# Varying a minibinder against a Mycobacteriales decarboxylase domain protein

Our target was the oxo-4-hydroxy-4-carboxy-5-ureidoimidazoline decarboxylase domain-containing protein from Mycobacteriales.

Target sequence: MVMHKGIGLERFNSLPRTRAIHALYSCCCSVTWAEKVADGRPYPDRAALLKAAEVELPALSEADRDRLFDSFVRQEFTERTTELLTRLTRERINRLLGPSDGYPEY

Starting binder: SEEEATERLAAGALIFLAAVRRSLRKLAAAIGPGDPKYQRLRRRYRRASRELRRAIRAGRGRRRRIRRAVFKLLETLPITFLELFIHDDNNQ

Here is the predicted structure of the unmutated complex.
Amino acid sequence: MVMHKGIGLERFNSLPRTRAIHALYSCCCSVTWAEKVADGRPYPDRAALLKAAEVELPALSEADRDRLFDSFVRQEFTERTTELLTRLTRERINRLLGPSDGYPEY
Amino acid sequence: SEEEATERLAAGALIFLAAVRRSLRKLAAAIGPGDPKYQRLRRRYRRASRELRRAIRAGRGRRRRIRRAVFKLLETLPITFLELFIHDDNNQ
Repeated sequence: MVMHKGIGLERFNSLPRTRAIHALYSCCCSVTWAEKVADGRPYPDRAALLKAAEVELPALSEADRDRLFDSFVRQEFTERTTELLTRLTRERINRLLGPSDGYPEY
Repeated sequence: SEEEATERLAAGALIFLAAVRRSLRKLAAAIGPGDPKYQRLRRRYRRASRELRRAIRAGRGRRRRIRRAVFKLLETLPITFLELFIHDDNNQ
């Protein structure tokens, strides 16, 4: 599950239905919830959208919850692995080039 | 074995909390650490973290308690993600 840059309420209200459902699915992994929230458009303000989304949220099945849980676990594992590799790569470059002042002492 | 499955669940739950903490950091960076939406989720995260530690140490009903702690936090995340998605980054 990847967080995207915000697009604002006006643009969300104007999305084609398929795009709106896809964006909402990214938040919750539930087609039923995504469809219900998308079909309530246009929303007059952010509070109205968030209230509608919250009202429909308790319909998450156990399967939806498991998928969301697994998505978070996979994302964290991937990000931790990427961070470790980036750090090890940076440390290797630093050993070859030395500190910012130029010379390894030892 | 049933004990091994419970240990896998516990490990996954701890990884899940780490993922939520990472998402909380991104949220704080996006809307500010003083924002009420961030503060509500942060409080729920802290409560869920304590409940999970208790559940992991429980002698009975350990698997069910772990799942309950995880699912309570999962129920709050979609609204937070939606709040960020409809936040107009260019309209600050």

All structures and binding changes here were computed predictions, not laboratory measurements.

## 1. F16D, F81Y and F85Y

We began with three binder phenylalanines. Phe16, on helix 1, lay against the target's Phe69 and Phe72. On helix 3, Phe81 touched target Cys27 and Phe72, while Phe85 met target Ile7, Phe12 and Ala23. Together, the edits appeared to impair predicted binding severely, and no reliable pose emerged. A charge and two hydroxyls may have suited these oily surfaces poorly.

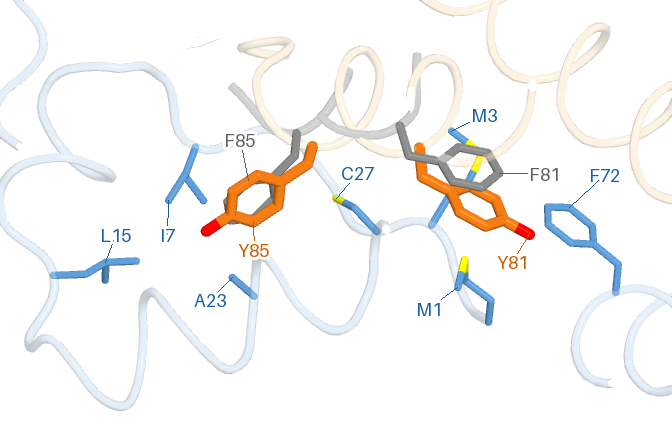
F85Y and F81Y laid onto the parent's pose near target Ile7, Cys27 and Phe72, with old side chains gray, new ones orange and target residues blue. Here and below, any dashes link polar atoms that lie close in one sampled model; some don't hold up in repeat predictions, and the text doesn't count them.

## 2. D89E

Consider D89E, in the loop after helix 3, where the binder's Asp89 only grazed target Lys5. Predicted affinity was neither raised nor lowered appreciably. The longer glutamate reached target Ile7, but that contact apparently added little, and we kept the parent.

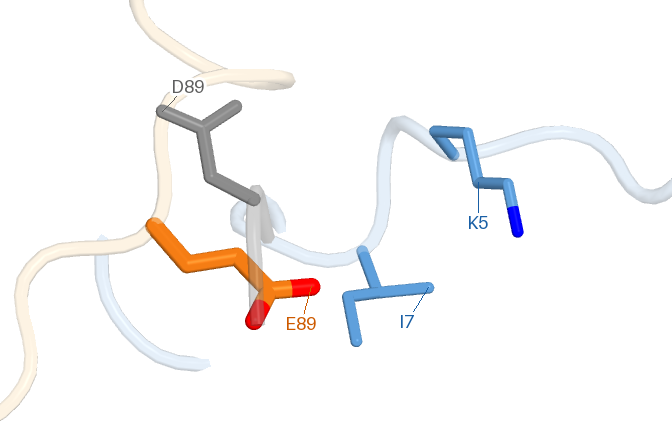
D89E beside target Lys5 and Ile7, with the parent laid onto the new pose.

## 3. F81D

The binder's Phe81 rested against target Cys27 and Phe72. With F81D alone, the modelled association seemed to deteriorate, and the binder could not be placed with confidence. Aspartate probably left the ring's space unfilled while bringing a charge to a site where shedding water would be costly.

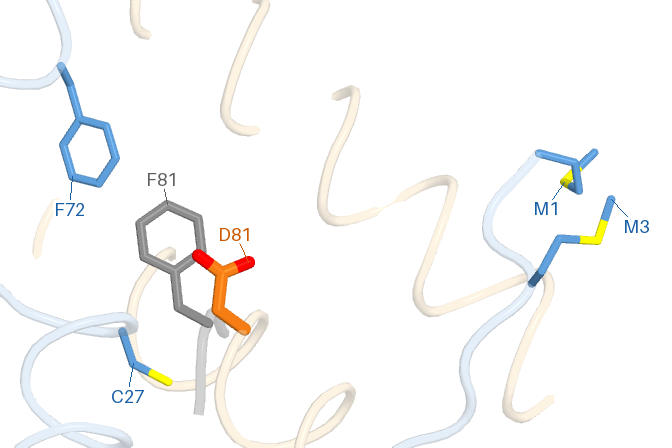
F81D with target Met1, Met3, Cys27 and Phe72.

## 4. I15N, F85Y and I86R

On helix 1, the binder's Ile15 touched target Val73 and Glu76. Its Phe85 and Ile86 made backbone hydrogen bonds to target Ile7 and Gly8, respectively, and Ile86 also leaned on target Arg46 and Leu49. Editing all three gave a predicted binder far looser than the parent, with no dependable pose. Each edit made a nonpolar contact more polar, a plausible cost, though we could not apportion it.

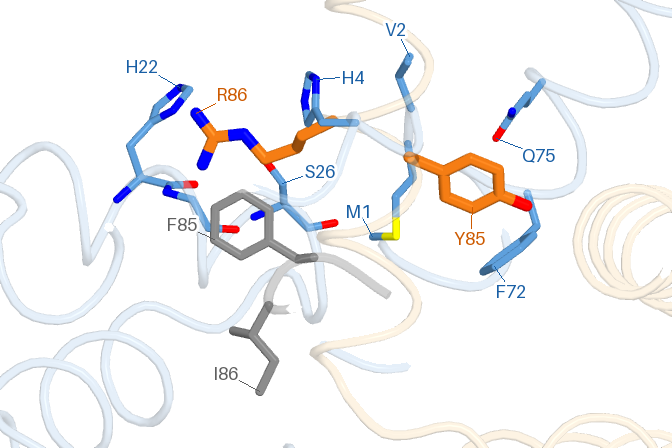
F85Y and I86R laid onto the parent's pose, with target Val2, His22, Ala23 and Ser26.

## 5. S23W

The binder's Ser23, on helix 1, had no consistent contact with the target. S23W appeared to improve predicted binding, and this variant became the parent. Yet the tryptophan found no steady partner either, and binder Arg22 lost its salt bridge to target Glu79. The contacts did not explain the gain.

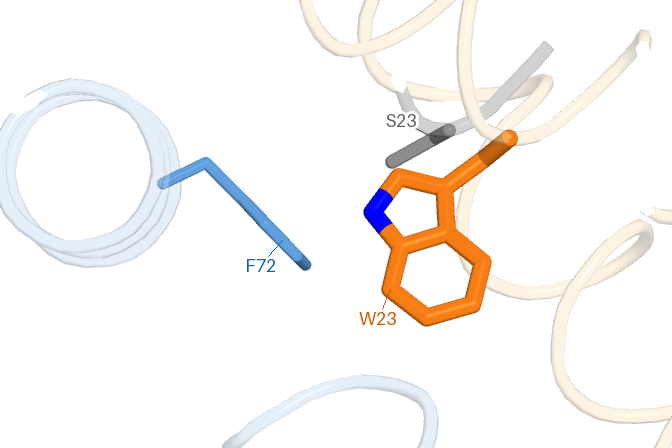
S23W near target Phe72.

## 6. D88M

Now consider D88M, in the binder's terminal loop, where Asp88 brushed target Gly8 and Arg46. Relative to the parent, predicted affinity was lowered. Methionine made no lasting contact, although binder Glu83 gained a salt bridge to target Arg46 and binder Ile86 settled against target Gly8. Perhaps removing a negative charge near that arginine outweighed those additions.

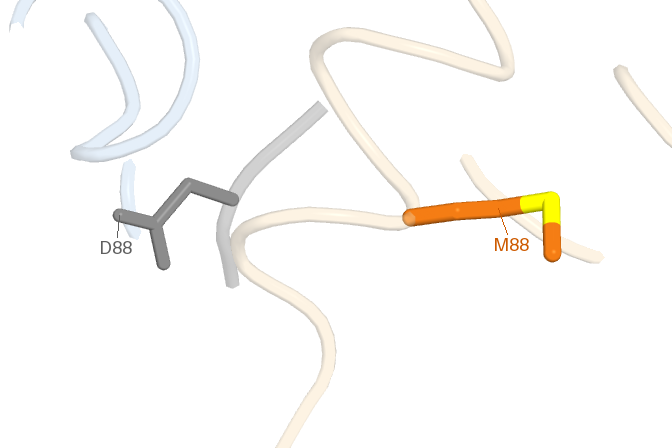
D88M, with the parent laid onto the new pose and no target residue near enough to draw.

## 7. F16L, E75L and L82E

Here the binder's Phe16 touched target Phe69, Phe72 and Val73. On helix 3, Glu75 met target Leu57 and paired with Arg65, while binder Leu82 sat among target Cys27, Leu49 and Leu50. With these edits, the modelled association seemed to deteriorate sharply, leaving the pose uncertain. Burying glutamate among leucines and giving up a salt bridge were both likely costs, but neither was tested alone.

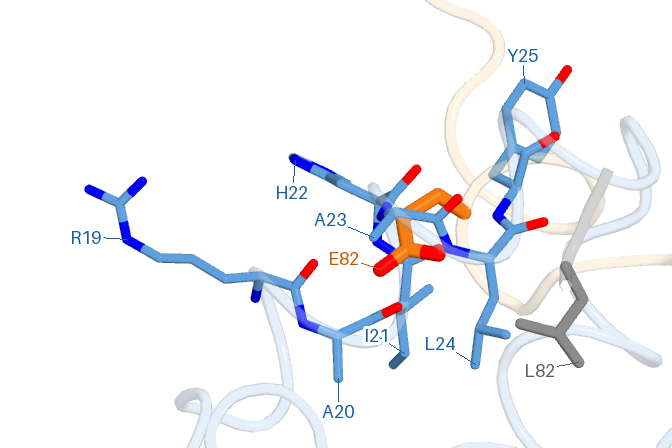
L82E laid onto the parent's pose, with target Arg19 through Tyr25.

## 8. F16N, R22Y and P78L

The binder's Phe16 covered that same aromatic patch, and its Arg22 formed a salt bridge with target Glu76, close to target Arg80. Its Pro78, on helix 3, touched target Cys28, Trp33 and Leu57. The triple variant was predicted to bind far more loosely than the parent and had no trustworthy pose. Lost nonpolar packing, a lost charge pair and crowding by leucine could each have contributed.

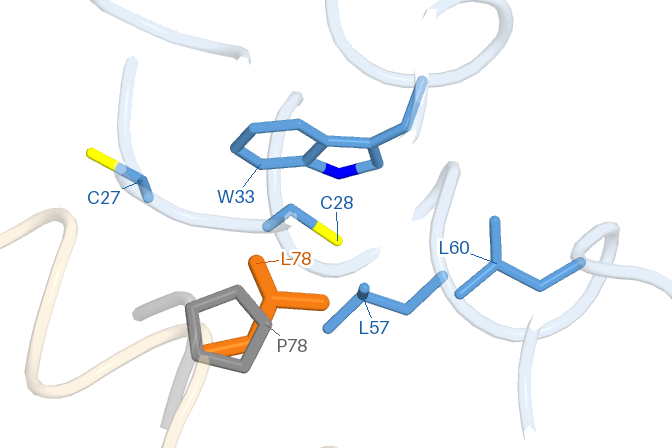
P78L laid onto the parent's pose near target Cys28, Trp33 and Leu57.

## 9. R67F, F71L and E83D

Along binder helix 3, Arg67 paired with target Glu62 and Asp66, Phe71 lay against target Glu62 and Arg65, and Glu83 touched target Leu50. The three edits appeared to impair predicted binding greatly. With no reliable pose to inspect, we could only suspect the loss of arginine's salt bridges, along with the shorter reach of the other two replacements.

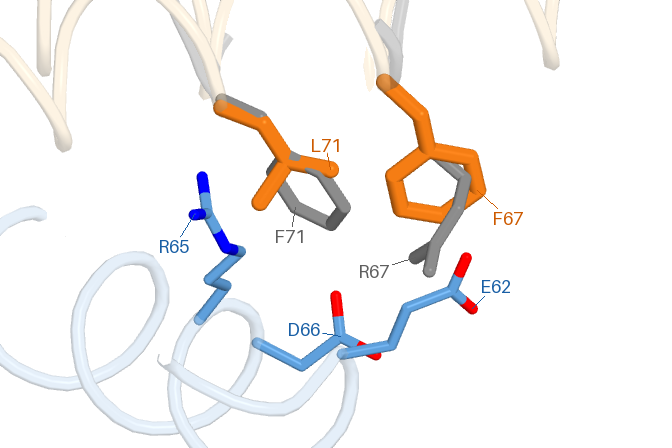
R67F and F71L laid onto the parent's pose beside target Glu62, Arg65 and Asp66.

## 10. I79D

Take I79D, on helix 3, where the binder's Ile79 fitted against target Ala53, Glu54 and Leu57. Computed affinity fell far below the parent's, and the binder's placement became uncertain. This single edit argued for a nonpolar side chain here: aspartate offered less packing surface and probably repelled the target's Glu54.

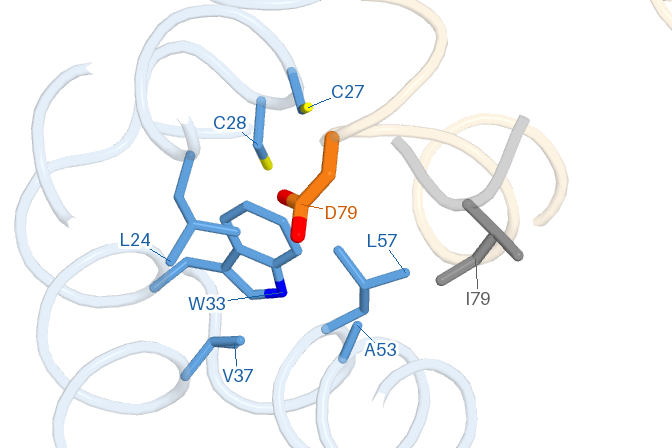
I79D laid onto the parent's pose, with target Trp33, Ala53 and Leu57.

## 11. P78V

We returned to the binder's Pro78, against target Cys28, Trp33 and Leu57. With P78V, the modelled association seemed to improve, and the edit was carried forward.

Valine kept those neighbors and added target Phe72. The pose shifted: binder Trp23 reached target Phe77 and Thr78, binder Arg22 hydrogen-bonded to target Gln75, and helix 1 lost its contacts with target Glu76. Valine may have filled the site better while supplying the helix with the backbone amide hydrogen that proline lacks.

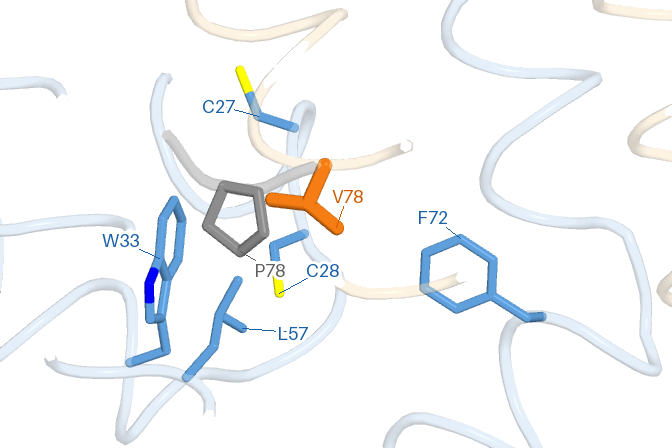
P78V among target Cys28, Trp33, Leu57 and Phe72.

## 12. F16L, F71D and F85L

In this parent, binder Phe16 touched target Phe69 and Phe72, and binder Phe71 lay on target Arg65. Binder Phe85 sat among target residues including Met3, Ile7, Ala23 and Cys27. Replacing all three rings gave a binder predicted to be tighter than the parent, and all three edits were kept.

Leu16 retained both aromatic partners, and Asp71 added a salt bridge to target Arg65. Leu85 reached target Phe12 and made backbone hydrogen bonds to both Ile7 and Gly8 of the target. The pose moved again, restoring helix 1's contacts with target Glu76 and releasing target Gln75, Phe77 and Thr78. The new charge pair and backbone bond plausibly helped, but no edit could take sole credit. F16L had also been in variant 7, which suggested that its companions caused that loss.

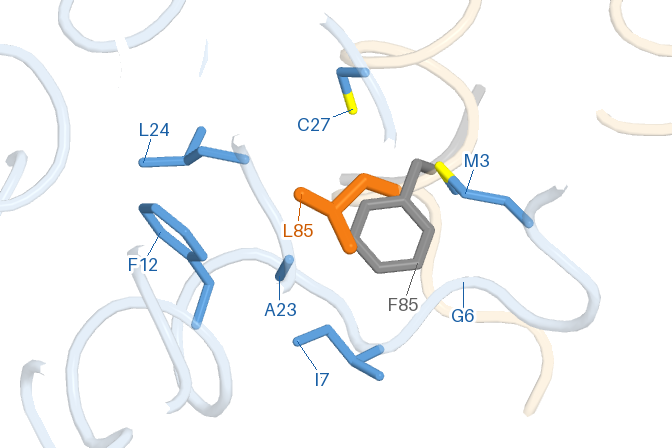
F85L among target Met3, Ile7, Phe12, Ala23 and Cys27.

## 13. D89Y

The binder's loop residue Asp89 now touched target Lys5 and hydrogen-bonded to the backbone of target Gly6. D89Y appeared to have essentially no effect on predicted binding, so the parent stayed. Tyrosine lay against both residues, perhaps trading the hydrogen bond for packing of similar worth.

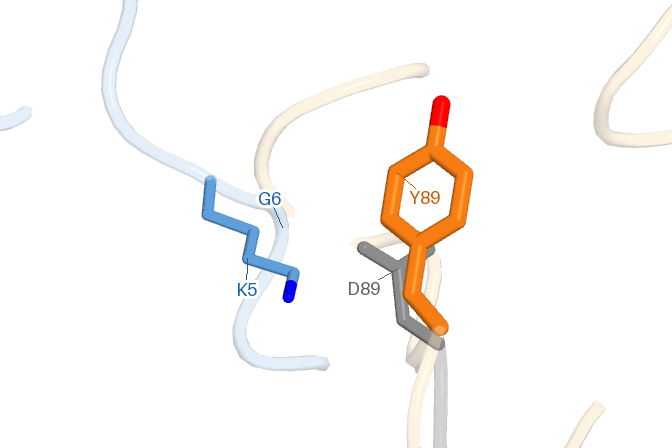
D89Y beside target Lys5 and Gly6.

## 14. L16E, V78M and L85F

Consider three edits at nonpolar binder sites. Leu16 touched target Phe69 and Phe72, Val78 met target Cys28, Trp33 and Phe72, and Leu85 occupied the pocket around target Ile7 and Phe12. Predicted affinity was lowered greatly, with no convincing pose. Phenylalanine had been accommodated at position 85 earlier, so a charge against the aromatic patch, or methionine's extra length, seemed the likelier cause.

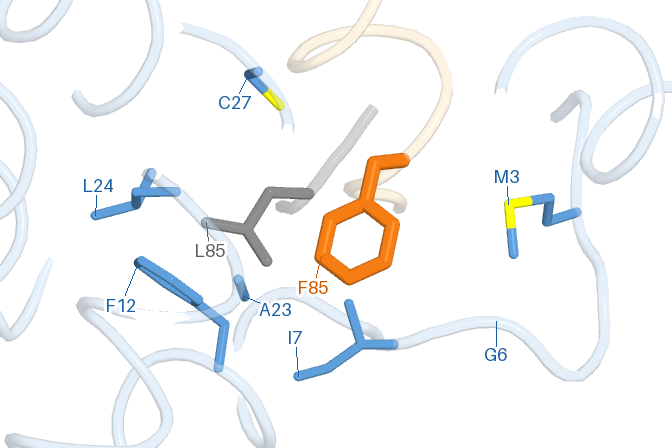
L85F among target Met3, Ile7, Phe12, Ala23 and Cys27.

## 15. R22I, K37D and R67V

The binder's Arg22 and Arg67 formed salt bridges with target Glu76 and Asp66, respectively, while its Lys37, on helix 2, sat near the like-charged target Arg46. With these edits, the modelled association seemed to deteriorate badly.

Asp37 did pair with target Arg46, but neither Ile22 nor Val67 held a contact. The pose shifted, taking binder Ile15 from target Glu76 to Phe77. The new bridge and packing apparently could not make up for the missing arginines.

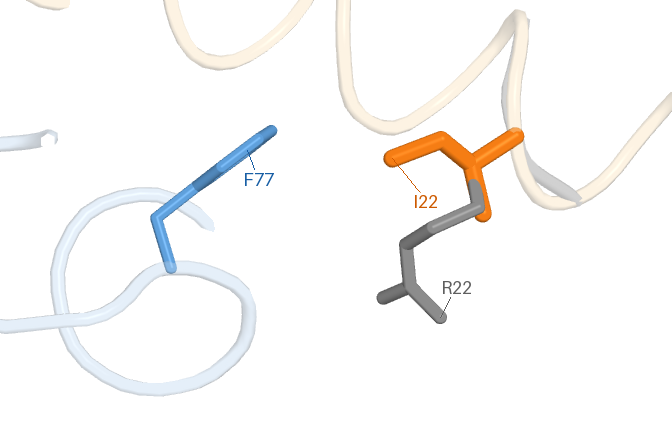
R22I near target Phe77, with the parent laid onto the new pose.

## 16. D89P

Next we evaluated D89P, where the binder's aspartate met target Lys5 and Gly6. The variant was predicted to bind about as tightly as the parent and was not kept. Proline touched only target Gly6, while binder Ile86 gained a backbone hydrogen bond to target Leu9. Three very different replacements had now suggested that this loop side chain mattered little.

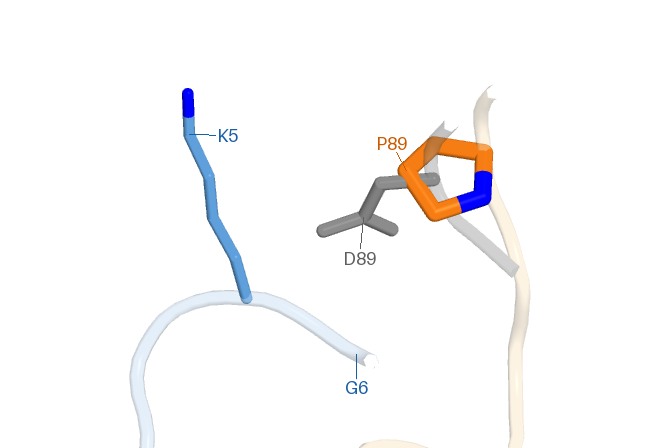
D89P beside target Lys5 and Gly6.

## 17. I15R, Y45F and L74I

The binder's Ile15 touched target Val73 and Glu76, and its Tyr45, on helix 2, had no regular target partner. Its Leu74, on helix 3, nestled against target Leu68, Phe69 and Phe72. The edits appeared to impair predicted binding severely.

Ile74 kept the same neighbors, but Arg15 retained only target Val73. In the shifted pose, binder Ala19 and Arg22 also lost target Glu76, despite new packing elsewhere. Arginine may have displaced helix 1, though isoleucine's different branching could also have mattered.

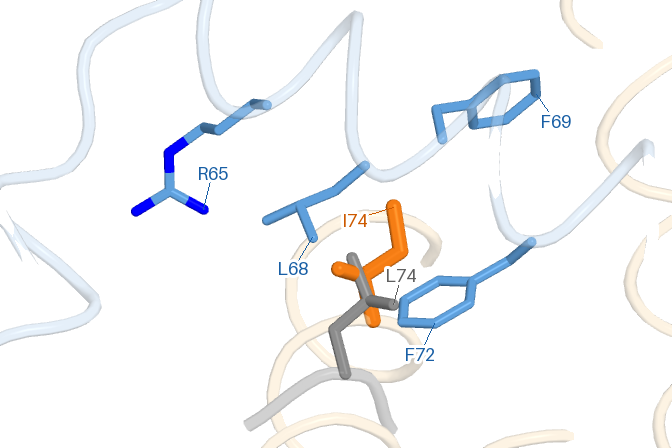
L74I with target Arg65, Leu68, Phe69 and Phe72.

## The best design and what the predictions favored

Variant 12 was the best overall. It carried F16L, S23W, F71D, P78V and F85L, and its predicted binding was far better than that of the starting design.

Final binder: SEEEATERLAAGALILLAAVRRWLRKLAAAIGPGDPKYQRLRRRYRRASRELRRAIRAGRGRRRRIRRAVDKLLETLVITFLELLIHDDNNQ

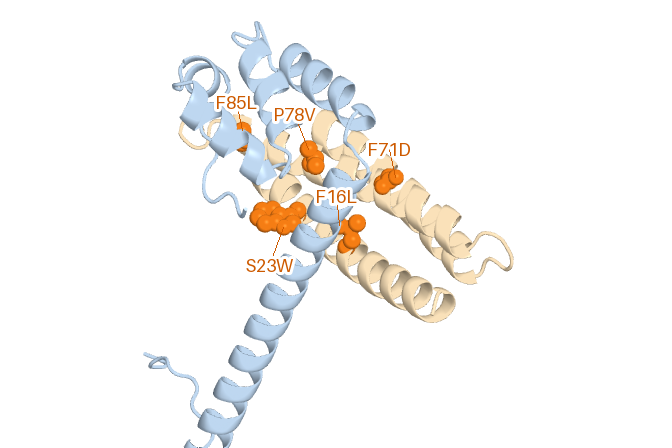
The final complex, with the target pale blue, the binder pale orange and side chains that differ from the start shown as orange spheres.

So what did this target want? The predictions favored a nonpolar face along binder helix 3, made of Leu74, Val78, Ile79, Phe81, Leu82, Leu85 and Ile86. Binder Ile15 and Leu16 extended that face over target Phe69, Phe72 and Val73. Single edits gave the clearest evidence: valine beat proline at binder position 78, and aspartate was disfavored at 81 and especially 79. Leucine served well at 16 and 85, although only tested alongside other edits. Tryptophan was favored at 23, where it finally touched target Val2, for reasons that remained unclear.

Around that face, the favored design matched charges: binder Arg22 with target Glu76, binder Arg67 with target Asp66, and binder Asp71 and Glu75 with target Arg65. In the binder's loop, aspartate was preferred to methionine at 88, while position 89 was tolerant.

The predictions went against combinations that removed the paired arginines or put longer side chains at binder position 78. Above all, they favored keeping charged and polar side chains out of the nonpolar face.